# Designing an antibody Fv against a Vulcanisaeta metalloprotease

The target is a matrixin family metalloprotease from Vulcanisaeta, or possibly one domain of it.

Target sequence: MVFTKRLRGEQSLYHLRILKEVLHELGHSFGLDHCADPRCVMYFSNTIEDTDRKGPGYCQRCMARLRSLLR

The binder is an antibody Fv, with each chain numbered sequentially rather than by an antibody scheme.

Starting sequences: VH: QVQLVQSGAELKKPGSSVKVSCKASGYDYNYSNINWVKQAPGQGLEWIGRIDSYYGKEHYNQDFKDKATLTVDKSTNTAYMELSSLRSEDTAVYYCARDGPYGSEDWGQGTLVTVSS VL: DIQMTQSPSTLSASVGDRVTITCKASENIYGVLSWYQQKPGKAPKLLIYGADKLATGVPSRFSGSGSGTDFTLTISSLQPDDFATYYCGQDFKYSWTFGQGTKVEVK

Computed backbone of the complex, before any changes:
Amino acid sequence: MVFTKRLRGEQSLYHLRILKEVLHELGHSFGLDHCADPRCVMYFSNTIEDTDRKGPGYCQRCMARLRSLLR
Amino acid sequence: QVQLVQSGAELKKPGSSVKVSCKASGYDYNYSNINWVKQAPGQGLEWIGRIDSYYGKEHYNQDFKDKATLTVDKSTNTAYMELSSLRSEDTAVYYCARDGPYGSEDWGQGTLVTVSS
Amino acid sequence: DIQMTQSPSTLSASVGDRVTITCKASENIYGVLSWYQQKPGKAPKLLIYGADKLATGVPSRFSGSGSGTDFTLTISSLQPDDFATYYCGQDFKYSWTFGQGTKVEVK
């Protein structure tokens, strides 16, 4: 179980990285610019560490902007 | 320690141009948006525009579209603002400000541009 | 553009006073509002972001509140270092606009 849990964690990390990339590009397609908040999905990821640090969600500013752009 | 250092004061004649620099030290400027702000003597703050330091994408206040040109040199961590066709109304202190996770957290010291005949 | 209206324009106060400054936006900005302090000859300094969050290193006597269009900066007990001009600013729609400023001066 310990070994299996570790492998599942790596698959989950891989899928989470893909999700972040997709949400980032969706944000751009709806008119969002890059965000300076390193925890926001719209943060520009130059390294894999940047991608892992940011969450899969839009920060308060970007969410408010996205809501406005989708109206 | 992150600092934005702007070029020195400028004394200009009407009709000329000026280029103000804003050099970052202590962080990777390549991932920041840089704002430029005007403050005329005794007046409040007026946003000029913003440039994405990595892509060089510019956004301007409509009032400054024909006045200001924003550029960035990624290799030197330096942003630039050029003001053209200077008039007395362009006399002001000009600030650069780095957009951070909490808004504009880092500001340059300001550059006085004086336009007089 | 979203217009920001700040009041009062000038405020005379003494050390120890509770100071309140208001800022009104021409439309809902969803809390995408910051407060700045500026002293003569100096660049503005960020005090409050997201309407109510204290910036790093800012004394706890500063606080922000509000939502929608109406926002307030409060200084609970004015100190000598707090005599300055204060600005609200919003960048909700990527266009940055500021209030006209409030000068807090010695009574």
């Amino acid at each position: 179980m310990v070994f299996t849990k570790r492998l599942r964690g790596e698959q989950s990390l891989y899928h989470l990285r893909i999700l972040k990339e997709v949400l980032h590009e969706l944000g751009h397609s709806f008119g969002l610019d890059h965000c300076a908040d390193p925890r926001c999905v719209m943060y520009f990821s130059n390294t894999i560490e940047d991608t892992d640090r940011k969450g899969p969600g839009y920060c308060q500013r970007c969410m408010a902007r996205l809501r406005s752009l989708l109206r | 320690q992150v600092q934005l250092v702007q070029s020195g004061a400028e004394l200009k004649k009407p009709g000329s141009s000026v280029k103000v620099s804003c050099k970052a030290s202590g962080y990777d400027y390549n991932y920041s948006n840089i704002n430029w702000v005007k403050q005329a003597p005794g007046q409040g703050l007026e946003w000029i525009g913003r440039i994405d330091s990595y892509y060089g994408k510019e956004h301007y206040n409509q009032d400054f579209k024909d006045k200001a040109t924003l550029t960035v040199d990624k290799s030197t961590n330096t942003a630039y603002m050029e003001l053209s066709s200077l008039r007395s109304e362009d006399t002001a202190v000009y600030y650069c400000a780095r957009d951070g996770p909490y808004g504009s957290e880092d500001w340059g010291q300001g550059t006085l541009v004086t336009v007089s005949s | 553009d979203i217009q920001m209206t700040q009041s009062p324009s000038t405020l005379s106060a003494s050390v120890g006073d509770r100071v309140t400054i208001t800022c009104k936006a021409s439309e809902n900005i969803y809390g995408v509002l910051s407060w700045y302090q500026q002293k003569p000859g100096k660049a503005p300094k960020l005090l409050i972001y997201g309407a109510d969050k204290l910036a790093t290193g800012v004394p706890s006597r500063f606080s922000g509140s509000g939502s929608g269009t109406d926002f307030t900066l409060t200084i609970s007990s004015l100190q000598p270092d707090d005599f300055a001009t204060y600005y609200c600013g919003q960048d909700f729609k990527y266009s940055w606009t500021f209030g006209q400023g409030t000068k807090v001066e010695v009574k």

The site on the target combines loops, carrying Asp33, Ala36, Asp37, Tyr43 and Phe44, with a basic helical face carrying Gln60, Arg61, Ala64 and Arg65. Initially the heavy chain mostly covers the loops and the light chain the helix.

All structures, and all judgments of whether binding rises, falls or holds, are computed rather than measured. Each trial is compared with the parent sequence, the best design up to that point.

## Trial 1: heavy-chain Pro101 to Gly, light-chain Trp96 to Leu

This variant is predicted to bind more strongly than the parent sequence, and it becomes the new parent. Pro101, in CDR-H3, rests against target Pro38, whereas glycine makes a backbone hydrogen bond to target Arg61. Heavy-chain Tyr102 gains contact with target Asp37, although heavy-chain Arg50 loses its salt bridge to target Asp33 and sits near the like-charged Arg65. A more flexible loop may settle better, but the second swap could also contribute, even though neither residue at 96 steadily touches the target.

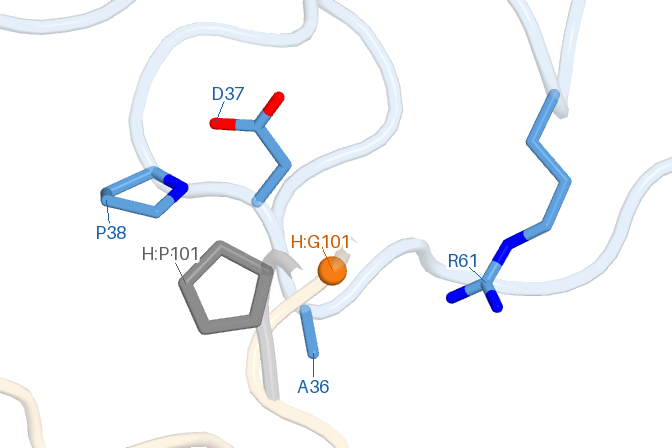
Heavy-chain Pro101 to Gly beside target Ala36, Asp37, Pro38 and Arg61, with the old side chain gray, the new one orange and the target blue. Throughout, dashed lines are the polar contacts of just the one model drawn; the text counts only contacts that most of the models share.

## Trial 2: heavy-chain Glu58 to Thr and Gly101 to Pro

The computed verdict is that these swaps destabilize binding, so the parent stays. Position 58 makes no lasting contact either way. Proline keeps the backbone bond to target Arg61 and meets Ala36 and Asp37, while heavy-chain Tyr102 loses Asp37. Loop stiffness may matter, but the contacts do not clearly explain the decline.

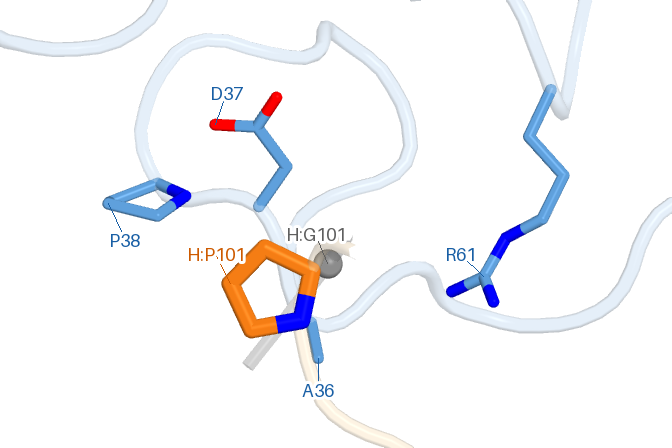
Heavy-chain Gly101 to Pro beside target Ala36, Asp37, Pro38 and Arg61.

## Trial 3: heavy-chain Tyr29 to Arg, Tyr55 to Leu and Gly103 to Ser

If these swaps are applied, predicted binding stays about flat, and they are not kept. Tyr29 lies against target Pro38 and Arg53; arginine gives up that packing and brings like charges together. Leu55 keeps target Phe44 but loses His34, and position 103 only grazes Arg61 in both forms. The two tyrosines appear replaceable here.

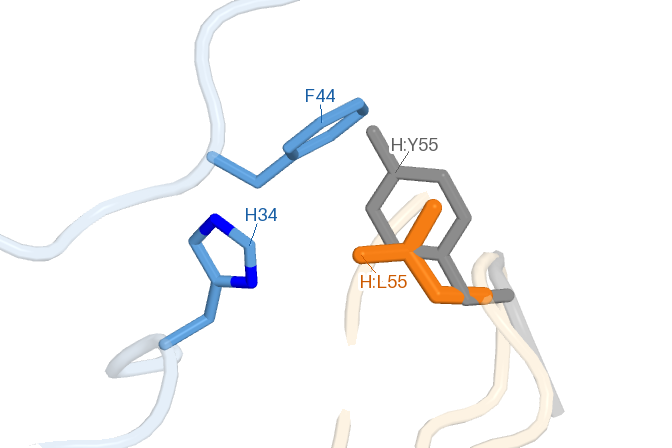
Heavy-chain Tyr55 to Leu beside target His34 and Phe44.

## Trial 4: heavy-chain Tyr54 to Lys and Asp99 to Glu, light-chain Asp91 to Gly

The prediction classes this mutant as strongly affinity-reducing, and it is dropped. No reliable bound arrangement emerges, so only the parent's contacts can guide us. There, Tyr54 covers target Phe44, Asp99 pairs with target Arg61, and Asp91 pairs with both Arg61 and Arg65. Removing one carboxylate and lengthening another plausibly disrupts this charge network.

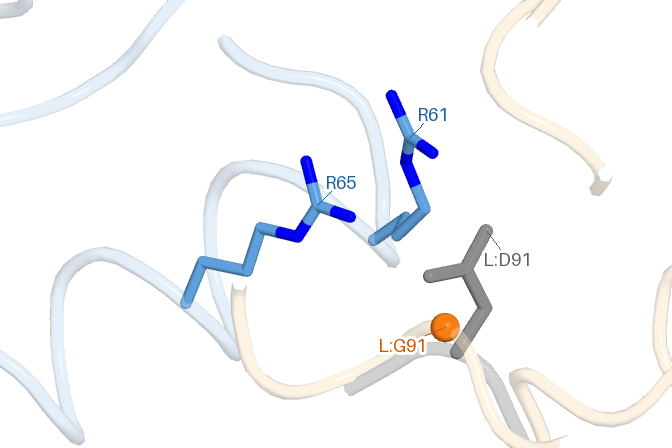
Light-chain Asp91 to Gly beside target Arg61 and Arg65.

## Trial 5: heavy-chain Gly101 to Ser and Gly103 to Leu

These swaps give a far worse predicted binder, with no trustworthy placement, and are discarded. In the parent, Gly101 bonds to target Arg61 and Gly103 just brushes it. Side chains here may crowd the loop or restrict its backbone, though Ser103 was tolerated in trial 3.

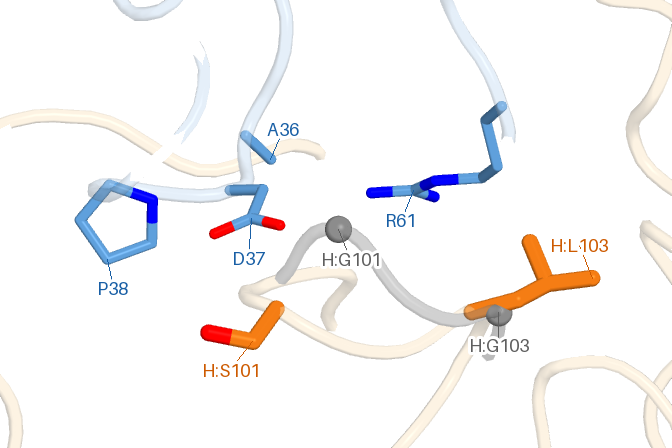
Heavy-chain Gly101 to Ser and Gly103 to Leu beside target Ala36, Asp37, Pro38 and Arg61.

## Trial 6: heavy-chain Asp99 to Glu and Gly101 to Met

This variant's modelled binding is much weaker than the parent's, which stands. Its docking is uncertain. Both swaps alter partners of target Arg61: the salt bridge from Asp99 and the backbone bond from Gly101. Glutamate preserves charge, so reach or crowding may be the problem.

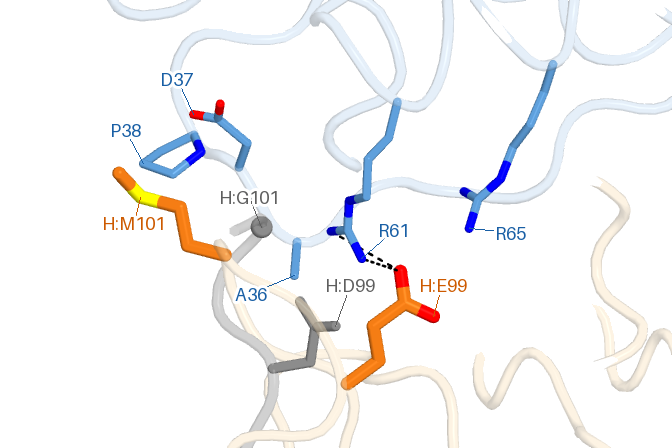
Heavy-chain Asp99 to Glu and Gly101 to Met beside target Ala36, Asp37, Pro38, Arg61 and Arg65.

## Trial 7: heavy-chain Tyr102 to Trp, light-chain Gly50 to Arg

The computed verdict is severe destabilization of binding, with no dependable complex, and neither swap is kept. Tyr102 leans on target Asp37, and Gly50, in CDR-L2, skims target Gln60. Both replacements add bulk, and arginine may also be repelled by the basic helix.

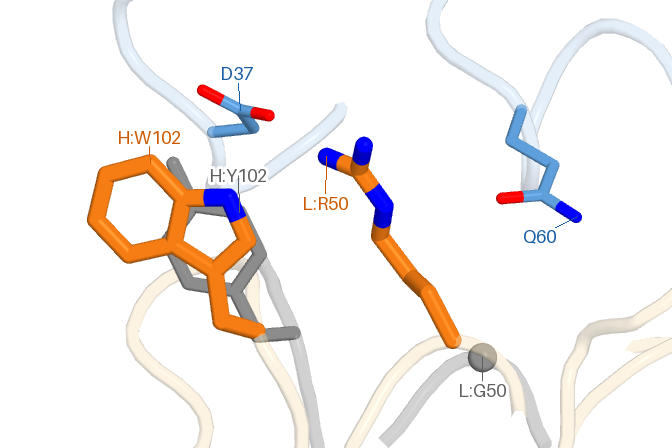
Heavy-chain Tyr102 to Trp and light-chain Gly50 to Arg beside target Asp37 and Gln60.

## Trial 8: light-chain Lys53 to Tyr and Phe92 to Leu

With these swaps, binding is expected to hold roughly level, and the parent is retained. Tyr53 forfeits lysine's hydrogen bond to target Gln60. Leu92, in CDR-L3, keeps phenylalanine's packing on target Ala64 and Ser68 and its backbone bond to Arg65, and adds packing on Arg65. An aromatic ring seems unnecessary there.

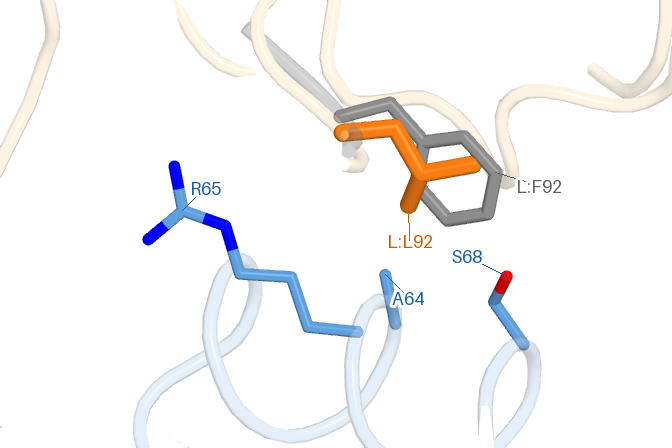
Light-chain Phe92 to Leu beside target Ala64, Arg65 and Ser68.

## Trial 9: heavy-chain Tyr31 to Leu, light-chain Val32 to Asp and Phe92 to Trp

This mutant is classed as sharply lowering predicted affinity and is set aside; it finds no convincing position on the target. Tyr31, in CDR-H1, spans target His34, Cys35, Ala36, Tyr43 and Phe44, a surface leucine probably cannot cover. Val32 against target Arg61 and Phe92 against the helix also change, so the cause remains open.

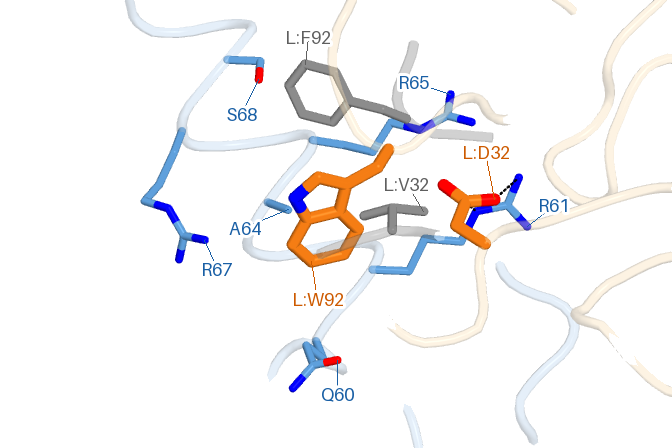
Light-chain Val32 to Asp and Phe92 to Trp beside target Gln60, Arg61, Ala64, Arg65 and Ser68.

## Trial 10: heavy-chain Tyr55 to His, light-chain Val32 to Glu and Phe92 to Leu

These swaps give a better predicted binder, and all are carried forward. Where valine touches only target Arg61, Glu32 also meets Ala64 and hydrogen-bonds to Gln60. His55 keeps target Phe44 but loses His34, and Leu92 behaves as in trial 8. Heavy-chain Arg50 no longer sits close to target Arg65, while heavy-chain Tyr102 leaves target Asp37. A long acidic side chain suits this basic helix, making Glu32 a plausible contributor, though no variant isolates it.

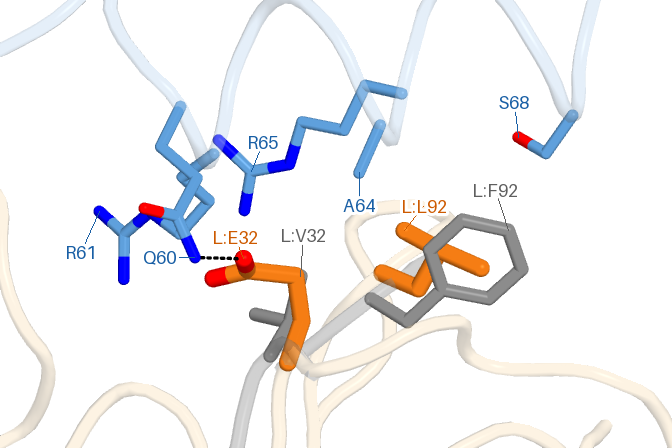
Light-chain Val32 to Glu and Phe92 to Leu beside target Gln60, Arg61, Ala64, Arg65 and Ser68.

## Trial 11: heavy-chain Tyr31 to Asp, light-chain Glu32 to Thr and Leu92 to Pro

Predicted binding for this variant falls far below the parent's, so it is dropped. No credible complex forms. Aspartate removes the ring that covers the target loops, threonine probably cannot reach target Gln60, and proline may distort the backbone that bonds to target Arg65.

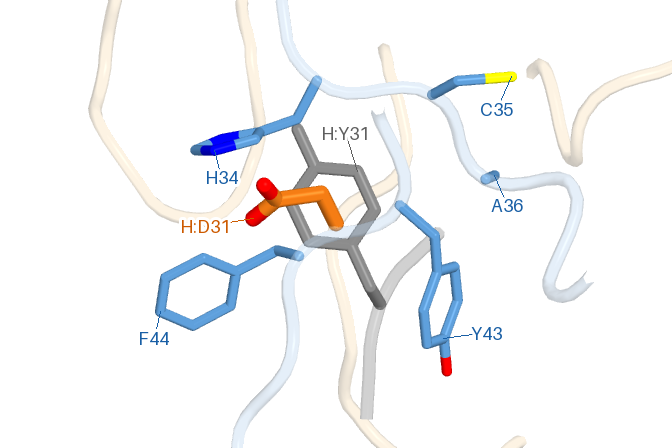
Heavy-chain Tyr31 to Asp beside target His34, Cys35, Ala36, Tyr43 and Phe44.

## Trial 12: heavy-chain Lys57 to Leu, light-chain Glu27 to Gln and Tyr94 to Ile

The computed verdict is a large loss of binding, with placement unresolved, and the parent stays. Neutral replacements cannot preserve the salt bridges from Lys57 to target Asp33 and from Glu27 to target Arg71. Tyr94 packs against target Leu32, Asp33 and Arg65 and hydrogen-bonds to the Asp33 backbone; isoleucine lacks its ring and hydroxyl. Any of these losses could matter.

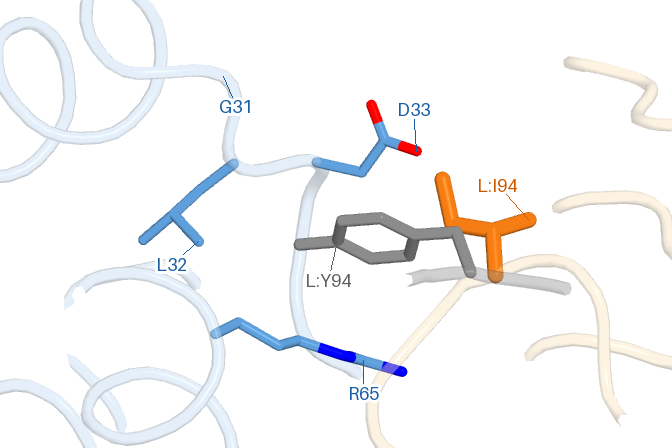
Light-chain Tyr94 to Ile, laid onto the parent's pose, beside target Gly31, Leu32, Asp33 and Arg65.

## Trial 13: heavy-chain Asp99 to Trp and Gly101 to Tyr

If these swaps are made, predicted binding drops steeply and the bound geometry becomes uncertain, so they are not adopted. Tryptophan cannot form Asp99's salt bridge with target Arg61. Tyrosine adds bulk where glycine now only lightly touches target Ala36, Asp37 and Arg61.

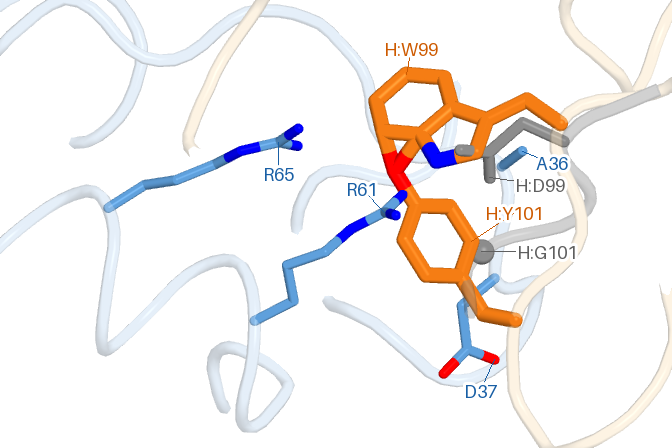
Heavy-chain Asp99 to Trp and Gly101 to Tyr, laid onto the parent's pose, beside target Ala36, Asp37, Arg61 and Arg65.

## Trial 14: heavy-chain Asn30 to Tyr, Tyr54 to Phe and Gly101 to Tyr

The prediction classes this mutant as affinity-reducing, and it is not kept. Position 30 shifts its glancing contact from target Tyr43 to Asn46. Phe54 keeps target Phe44 but, lacking a hydroxyl, loses the hydrogen bond to Asn46. Tyr101 settles on target Ala36, Asp37 and Pro38, while heavy-chain Tyr31 loses target His34, Cys35 and Ala36, perhaps through displacement. Since Tyr101 can be accommodated here, Trp99 likely contributed to the larger drop in trial 13.

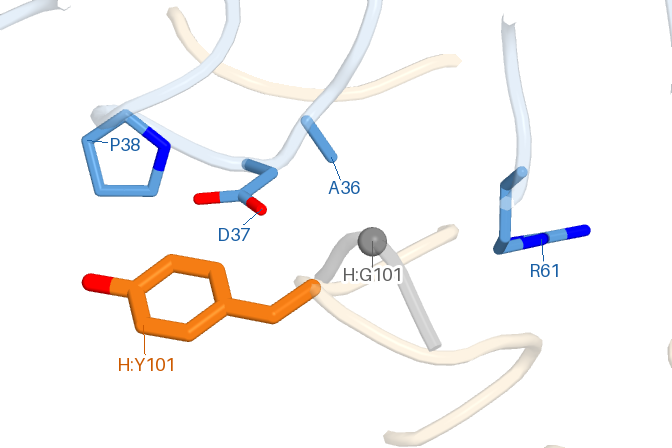
Heavy-chain Gly101 to Tyr beside target Ala36, Asp37, Pro38 and Arg61.

## Trial 15: light-chain Asp91 to Thr and Leu92 to Met

These swaps give a much poorer predicted binder, without a reliable pose, and are discarded. Methionine is a fairly conservative replacement for leucine against target Ala64, Arg65 and Ser68. Threonine removes the charge that pairs with target Arg61 and Arg65, the likelier cause.

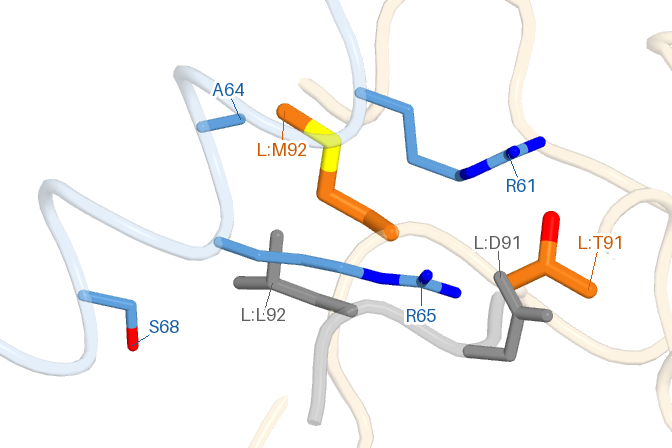
Light-chain Asp91 to Thr and Leu92 to Met beside target Arg61, Ala64, Arg65 and Ser68.

## Trial 16: heavy-chain Asp28 to Thr and Ser32 to Tyr

This variant is predicted to bind more strongly than the parent, and both swaps are kept. Position 28 has no stable contact, and position 32 only grazes target Ala36, before and after. Light-chain Lys53 regains its hydrogen bond to target Gln60, while light-chain Asp91 loses its salt bridge to Arg61 and light-chain Tyr94 loses Leu32. These contacts do not explain the gain.

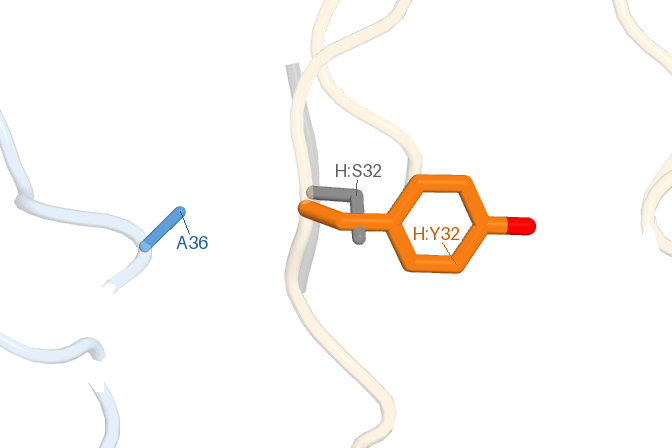
Heavy-chain Ser32 to Tyr beside target Ala36.

## The best design

The trial 16 variant is the best overall, with predicted binding far better than at the start and a moderately confident interface. It carries heavy-chain Thr28, Tyr32, His55 and Gly101, and light-chain Glu32, Leu92 and Leu96.

Final sequences: VH: QVQLVQSGAELKKPGSSVKVSCKASGYTYNYYNINWVKQAPGQGLEWIGRIDSYHGKEHYNQDFKDKATLTVDKSTNTAYMELSSLRSEDTAVYYCARDGGYGSEDWGQGTLVTVSS VL: DIQMTQSPSTLSASVGDRVTITCKASENIYGELSWYQQKPGKAPKLLIYGADKLATGVPSRFSGSGSGTDFTLTISSLQPDDFATYYCGQDLKYSLTFGQGTKVEVK

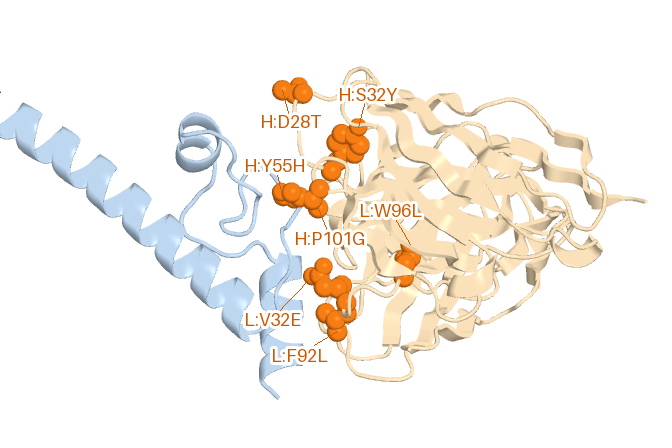
The final complex, with the target pale blue, the binder pale orange and side chains that differ from the start as orange spheres.

## What this target wants

Because swaps always came in groups, these preferences are inferences. At the target's helix, the predictions favor acidic side chains: heavy-chain Asp99 for Arg61, light-chain Asp91 for Arg65, and light-chain Glu32 reaching Gln60. Light-chain position 92 accepts leucine or phenylalanine.

At the target's loops, they favor heavy-chain Tyr31 and Tyr54 around Phe44, with heavy-chain Lys57 and His59 and light-chain Tyr94 engaging Asp33. Heavy-chain position 55 is more permissive, while glycine is preferred at heavy-chain 101.

The predictions disfavor replacing either key aspartate, even with glutamate at heavy-chain 99, removing the ring of heavy-chain Tyr31, stripping away the partners of target Asp33, or adding bulk to CDR-H3.